Scientist: The target is BrxF, a P-loop-containing protein of the BREX-3 system from Limosilactobacillus mucosae.

Its sequence is: MNDELLKAIQQSVNDIQGNYYKLKVIKTKSANVNELCKKLGLPYINVNLQLSLFLMKNQSKNNPLTAQQWINNLCKNYQVIVLDYFELLYKPSLKLQPISLMRNLSKYNGIILIWRYDVHRCSNGKISLVYANPNHLEYQIDDITTEEYMGEDYEI

The starting minibinder, of 71 residues, is: MTQAERDNAIVDLALKVHDVVLQKEFEQEELDKLANAYNDLFNVVITSDTDEAEFKDLVDDVIDALEELAQ

In silico complex, binder last:
Amino acid sequence: MNDELLKAIQQSVNDIQGNYYKLKVIKTKSANVNELCKKLGLPYINVNLQLSLFLMKNQSKNNPLTAQQWINNLCKNYQVIVLDYFELLYKPSLKLQPISLMRNLSKYNGIILIWRYDVHRCSNGKISLVYANPNHLEYQIDDITTEEYMGEDYEI
Amino acid sequence: MTQAERDNAIVDLALKVHDVVLQKEFEQEELDKLANAYNDLFNVVITSDTDEAEFKDLVDDVIDALEELAQ
């Protein structure tokens, strides 16, 4: 069932070696990404949960720079890290551009993003990540390259 | 309830936690209760299959802690 997703995660790790931006985006609705990362020995972070815990414990530093510094410090500890469930980064109060932020961080460390929202392939070959959360009136579109995208066949 | 449905509910909860916790200064002991409830939910989500009643109880514990802070 998840053999294709496991291979996609491993291939993403292999593919980012030597790239200037060490960023890969895997679209999946699978609930098993954490278990697959354990099998591969990859660090897996649920960003919504971990960032929320950090912000609660560091309330005197609650501002957009604190969230950005937290994710930067997290990612630099690992050669490759898998980030899942990062909707919190889209909150307007944080004033972040999450995909651009991750791309910039990926110059130094490998980052694999688990994308659970719409992806649009344009006729010119561009790939757009479409974040839309109607419960919180949040909408953002970001472009990624075909090199950064691991395809759509990994849905379960 | 599927795991995907639980994960989505946790997304909504994390967004609510952000809205409440980041609006003002709270005593650390008050946040510790919320952080502990949230940690318990997190550990259950990532380490085991949890029956629906236990999941709902853990979510309710977080919501109760949030409501205390919002007062």

Where does it sit?

Colleague: Two binder helices cover a largely helical site, where the target's Leu49, Leu53, Met56 and Leu88 lie among polar and charged residues. All structures and binding effects here are model predictions, so experiments might disagree. In each contact we describe, the binder residue comes first and its target partners follow.

Scientist: We begin with phenylalanine in place of both Leu15 and His18. Leu15 touches Glu87, Leu88, Lys91 and His136; His18 meets Leu88 and Lys91 and hydrogen-bonds to Ser93. Harmful or helpful?

Colleague: Helpful, as modelled, so this becomes the incumbent, the design that further edits build on. Phe15 adds Glu138, while Phe18 trades Ser93 for Leu55 and Leu94. The rings probably bury more hydrophobic surface, though neither earns credit alone.

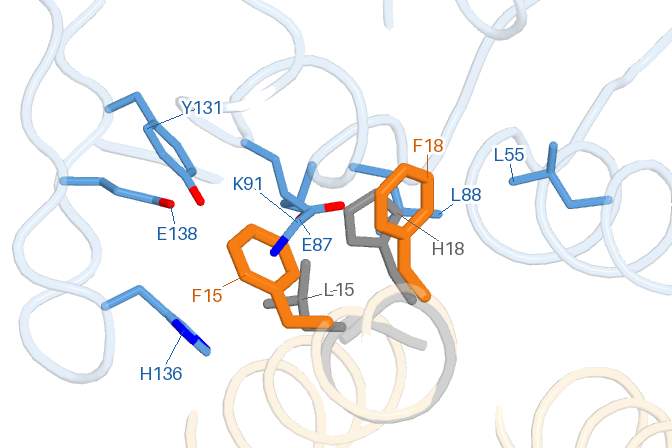
Phenylalanines at 15 and 18 near target Leu55, Leu88 and Lys91, with old side chains gray, new ones orange and target residues blue. Here and below, any dashes link polar atoms that lie close in one sampled model; the text counts only contacts that most of the models share.

Scientist: Next come asparagine in place of Val11, tyrosine in place of Phe26 and alanine in place of Val45. Val11 touches Glu87, Phe26 has a backbone hydrogen bond to Gln59, and Val45 lacks a steady partner. What is the expected outcome?

Colleague: Likely improved, and all three stay. The binder shifts, and Asn11 hydrogen-bonds to Asn48 and meets Tyr85, while Tyr26 and Ala45 only graze the target. The new polar pairing may contribute.

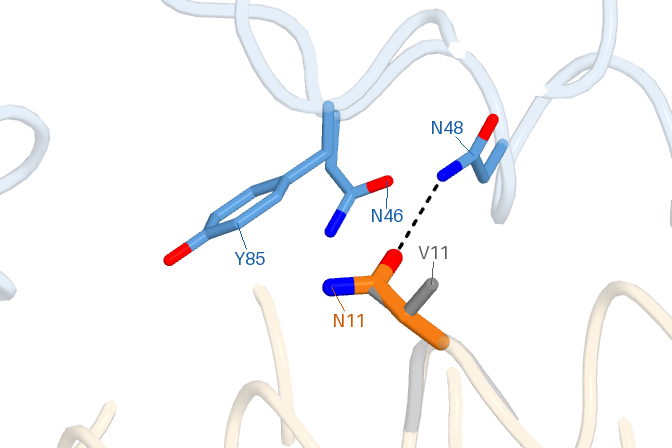
Asparagine in place of Val11 near target Asn46, Asn48 and Tyr85, with the old binder overlaid on the new pose.

Scientist: Consider phenylalanine in place of Ala14, tyrosine in place of Phe18, isoleucine in place of Leu31 and tryptophan in place of Phe42. Ala14 touches Asn48, Phe18 its leucine patch, Leu31 Gln59, and Phe42 Leu49, Gln50 and Leu53. What would you expect?

Colleague: Expect much weaker binding; the incumbent stands. The binder moves, Tyr18 loses Leu55 and Leu94, and Asp7 leaves Tyr85. Added bulk, or a hydroxyl among leucines, could be responsible.

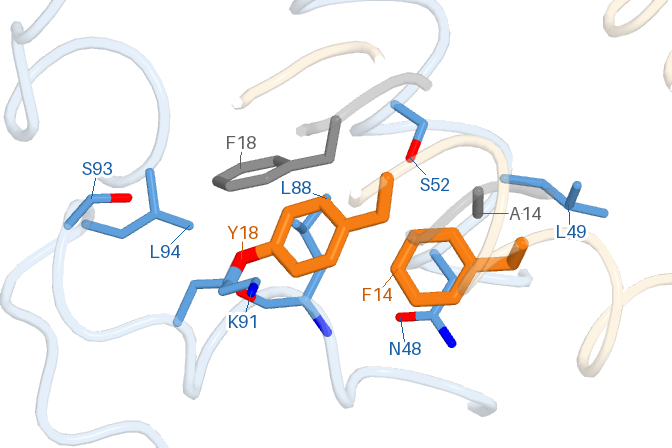
Tyrosine at 18 and phenylalanine at 14 near target Asn48, Leu88 and Leu94.

Scientist: Now alanine in place of Val17, glutamine in place of Glu25 and isoleucine in place of Tyr38. Val17 and Glu25 only brush the target; Tyr38 spans Leu49, Ser52, Leu53 and Met56, hydrogen-bonding to the serine. How does that fare?

Colleague: Far worse in the prediction. Ile38 retains only Leu53 and Met56. Losing the ring and hydroxyl plausibly matters, though the other edits may too.

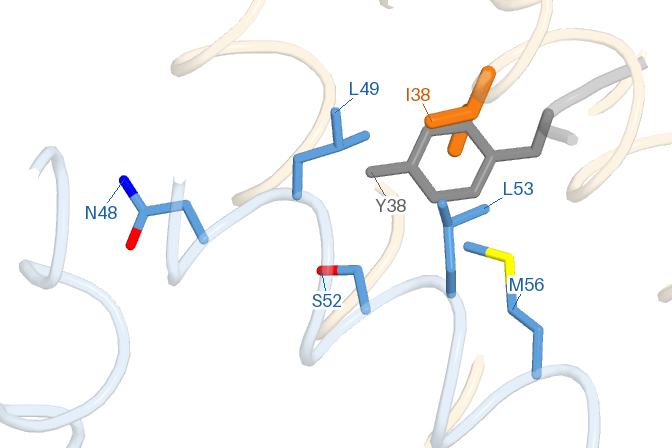
Isoleucine in place of Tyr38 near target Leu49, Ser52, Leu53 and Met56.

Scientist: Does lysine in place of that same Tyr38, on its own, reduce affinity?

Colleague: Yes, predicted affinity falls sharply. Lys38 merely skims Leu53 and Met56. A flexible, charged chain seems a poor substitute for a ring covering this mostly hydrophobic surface.

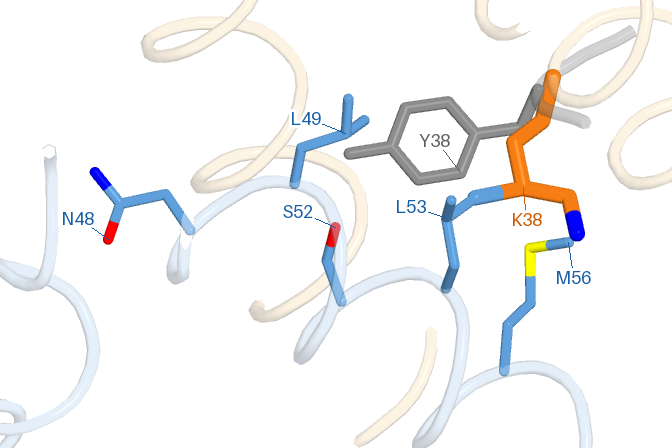
Lysine in place of Tyr38 near target Leu49, Ser52, Leu53 and Met56.

Scientist: Phe15 rests against Glu87, Leu88, Lys91 and His136. Does isoleucine in its place disrupt association?

Colleague: Yes, modelled association weakens. Ile15 keeps only Leu88. Leucine and phenylalanine both reach the wider patch, so isoleucine's branching near the backbone probably fits poorly.

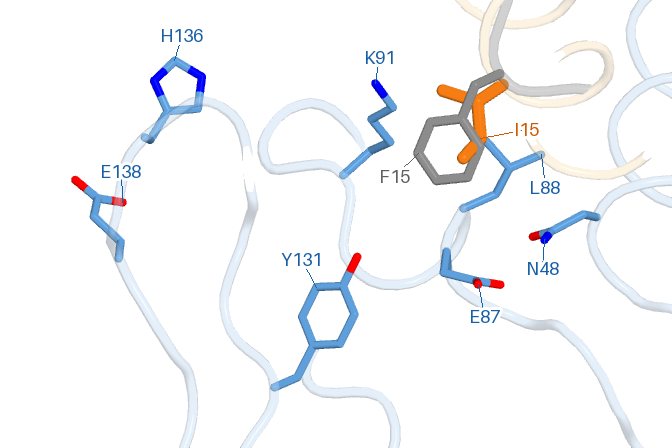
Isoleucine in place of Phe15 near target Glu87, Leu88, Lys91 and His136.

Scientist: Take tryptophan in place of both Ala4 and Tyr26, with methionine in place of Ala14. Ala4 grazes Ala31, Tyr26 grazes Gln59, and Ala14 touches Asn48. Harmful or helpful?

Colleague: Harmful, by prediction. Met14 adds Glu87 and Leu88, and Trp26 engages Gln59, but the binder shifts and Asp7 loses Tyr85. Position 14 may have little spare room, although this round doesn't isolate it.

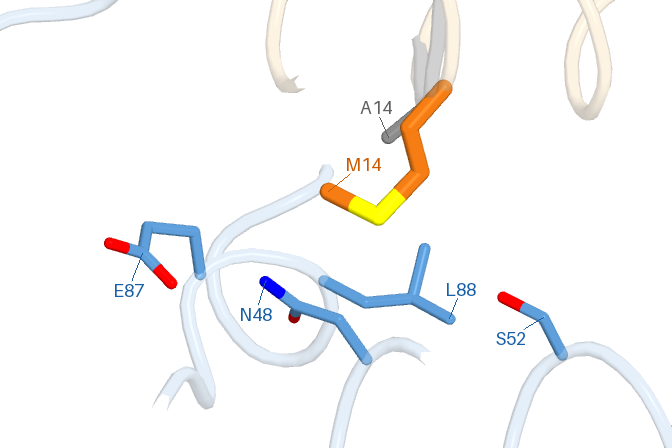
Methionine in place of Ala14 near target Asn48, Glu87 and Leu88, with the old binder overlaid on the new pose.

Scientist: What is the expected outcome of leucine in place of Ala4, beside target Ala31?

Colleague: Likely comparable to the incumbent, so alanine stays. Leu4 meets Ala31 more fully, but that small contact apparently adds little.

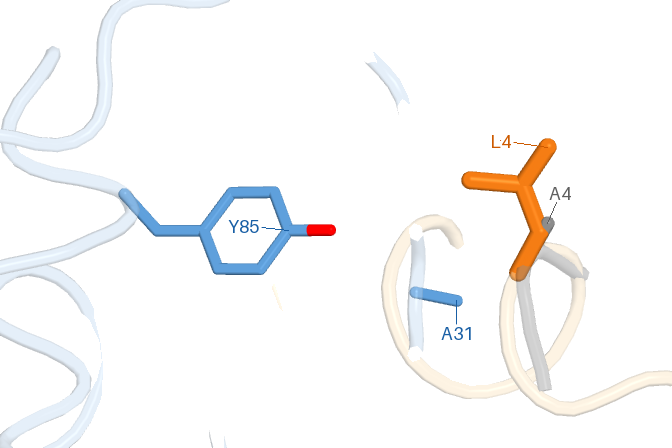
Leucine in place of Ala4 near target Ala31 and Tyr85.

Scientist: What would you expect from glutamate in place of Asp7, which hydrogen-bonds to Tyr85, and lysine in place of Ala14, which touches Asn48?

Colleague: Expect far weaker binding. The binder cannot be placed reliably, so contacts offer no explanation.

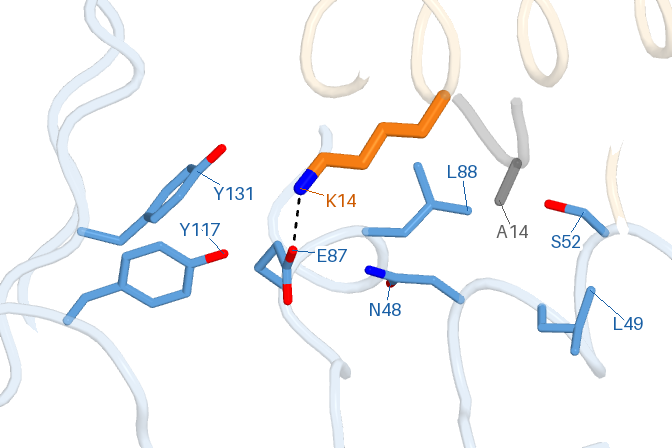
Lysine in place of Ala14, with target Asn48, Glu87 and Leu88.

Scientist: How does aspartate in place of Ala35, which brushes Met56, fare?

Colleague: Better in the prediction, and it joins the incumbent. Asp35 sits against Met56, and Asn11 gains a hydrogen bond to Asn46. The target's nearby Lys57 may also favor a negative charge.

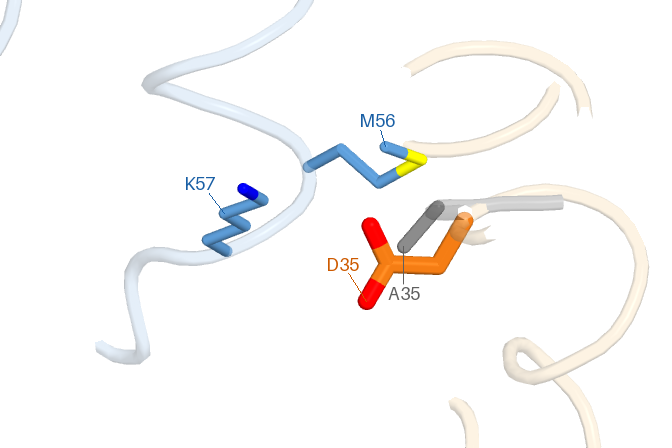
Aspartate in place of Ala35 near target Met56 and Lys57.

Scientist: Try methionine in place of Leu34, tyrosine in place of Asp35 and valine in place of Tyr38. All three originals touch Met56, and Tyr38 also covers Leu49, Ser52 and Leu53. Does affinity drop?

Colleague: Yes, computed affinity decreases. Tyr35 reaches Leu53, Met56 and Lys57, but Val38 holds only Leu53. A ring at 35 seemingly cannot replace the one at 38.

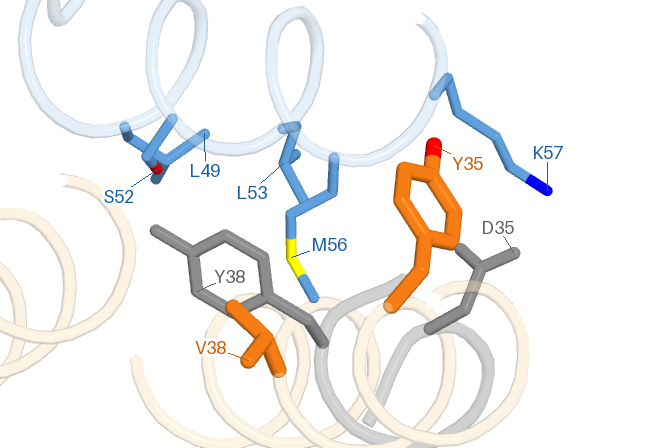
Valine at 38 and tyrosine at 35 near target Leu53, Met56 and Lys57.

Scientist: Does glutamate in place of Phe42, which lies against Leu49, Gln50 and Leu53, disrupt association?

Colleague: No, predicted association improves, and the edit stays. Glu42 keeps both leucines and hydrogen-bonds to Gln50. Its methylenes probably preserve packing while its carboxylate pairs with the amide.

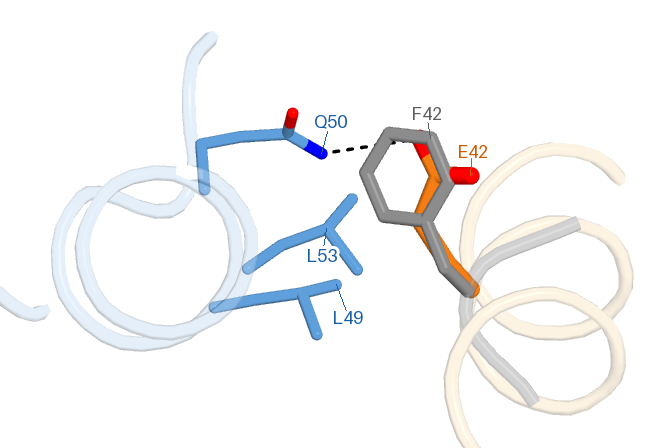
Glutamate in place of Phe42 near target Leu49, Gln50 and Leu53.

Scientist: Is valine in place of Glu27, a loop residue without a steady target partner, harmful or helpful?

Colleague: Neither; it is predicted to be roughly neutral and isn't kept. Val27 finds no partner either, which probably explains it.

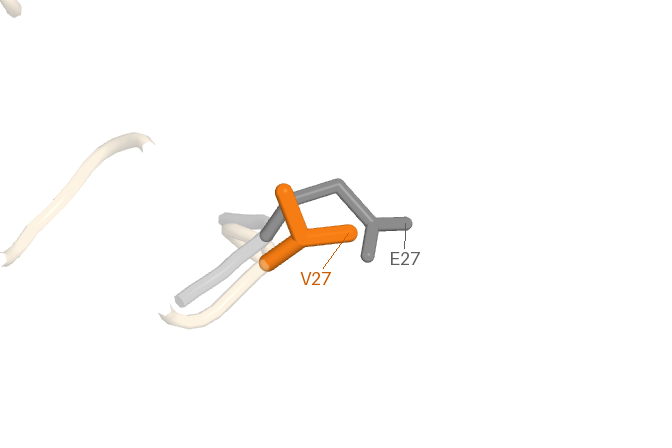
Valine in place of Glu27, with no target residue close enough to draw.

Scientist: Next are isoleucine in place of Asn39 and lysine in place of Glu42. The originals hydrogen-bond to Lys57 and Gln50 respectively. What is the expected outcome?

Colleague: Likely impaired. Ile39 touches Leu53 and Lys42 keeps both leucines, but the hydrogen bonds vanish. Packing alone apparently doesn't compensate.

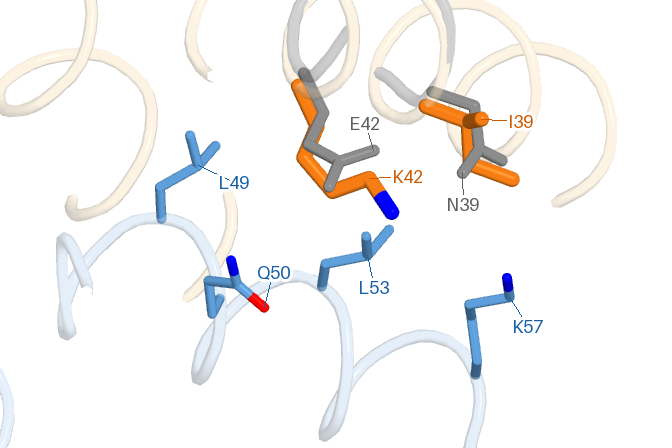
Lysine at 42 and isoleucine at 39 near target Gln50, Leu53 and Lys57.

Scientist: Consider glutamine in place of Asn8, methionine in place of Leu22, serine in place of Gln23 and aspartate in place of Ile46. Asn8 and Gln23 lack steady partners, Leu22 grazes Ser93, and the loop residue Ile46 has a backbone hydrogen bond to Lys38. What would you expect?

Colleague: Expect stronger binding, probably; all four carry forward. Asp46 keeps that bond, adding a salt bridge to Lys38 and a hydrogen bond to Asn34. Asp35 also gains a salt bridge to Lys57. The other edited residues make little or no contact, so Asp46 is a plausible but unproven cause.

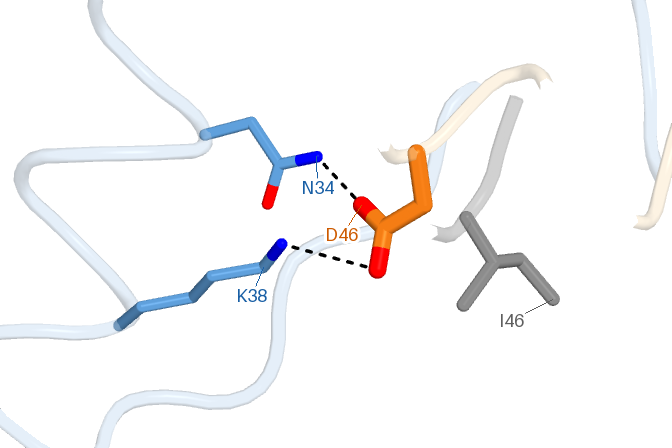
Aspartate in place of Ile46 near target Asn34 and Lys38.

Scientist: Now glutamate in place of Asp7, proline in place of Asp19, and isoleucine in place of both Val17 and Tyr26. Asp7 bonds to Tyr85, Asp19 pairs with Lys91, Val17 touches Ser52, and Tyr26 brushes Gln59. How does it fare?

Colleague: Far worse, as modelled. Glu7 still bonds to Tyr85, but Pro19 loses the salt bridge, and Tyr38 and Asn39 lose their hydrogen bonds. Proline may also distort the first helix.

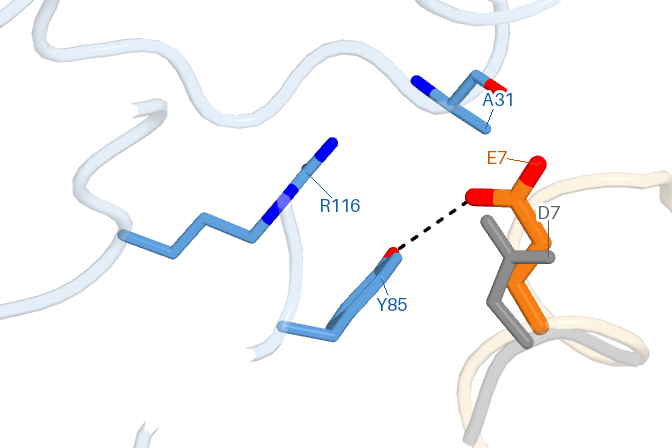
Glutamate in place of Asp7 near target Ala31, Tyr85 and Arg116.

Scientist: Asn11 hydrogen-bonds to Asn46 and Asn48 and touches Tyr85. Does leucine in its place reduce affinity?

Colleague: Yes, predicted affinity drops greatly. Leu11 touches Glu87 instead, as valine does earlier. Neither side chain can hydrogen-bond, suggesting that this spot needs a polar group.

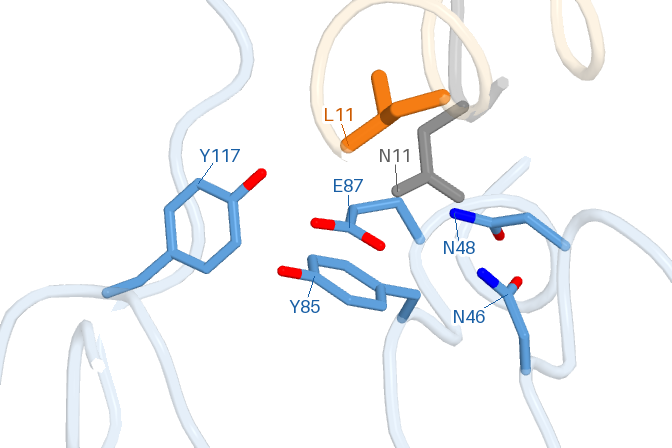
Leucine in place of Asn11 near target Asn46, Asn48, Tyr85 and Glu87.

Scientist: Which design is best overall?

Colleague: The incumbent from round fifteen, predicted to bind far better than the start: MTQAERDQAINDLAFKVFDVVMSKEYEQEELDKLDNAYNDLENVADTSDTDEAEFKDLVDDVIDALEELAQ

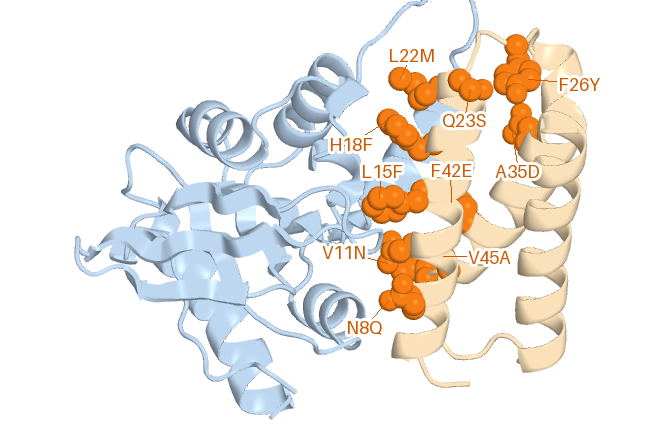
The final complex, with the target pale blue, the binder pale orange and side chains changed from the start as orange spheres.

Scientist: So what does this target want?

Colleague: The predictions favor an aromatic core: Phe15 and Phe18 around the target's Leu88, and Tyr38 across its Leu49, Ser52, Leu53 and Met56. They also favor polar partners, with Asn11 bonding to Asn46 and Asn48, Glu42 to Gln50, and Asp7 to Tyr85. The binder's aspartates at 19, 35 and 46 meet the target's Lys91, Lys57 and Lys38. Single edits support the choices at 11, 15, 35, 38 and 42; the others rest on combined edits.

The predictions argue against a hydrophobic residue at 11, isoleucine at 15 and giving up Tyr38. Less certainly, they discourage enlarging Ala14, putting proline in the first helix, or trading away the hydrogen bonds at 39 and 42.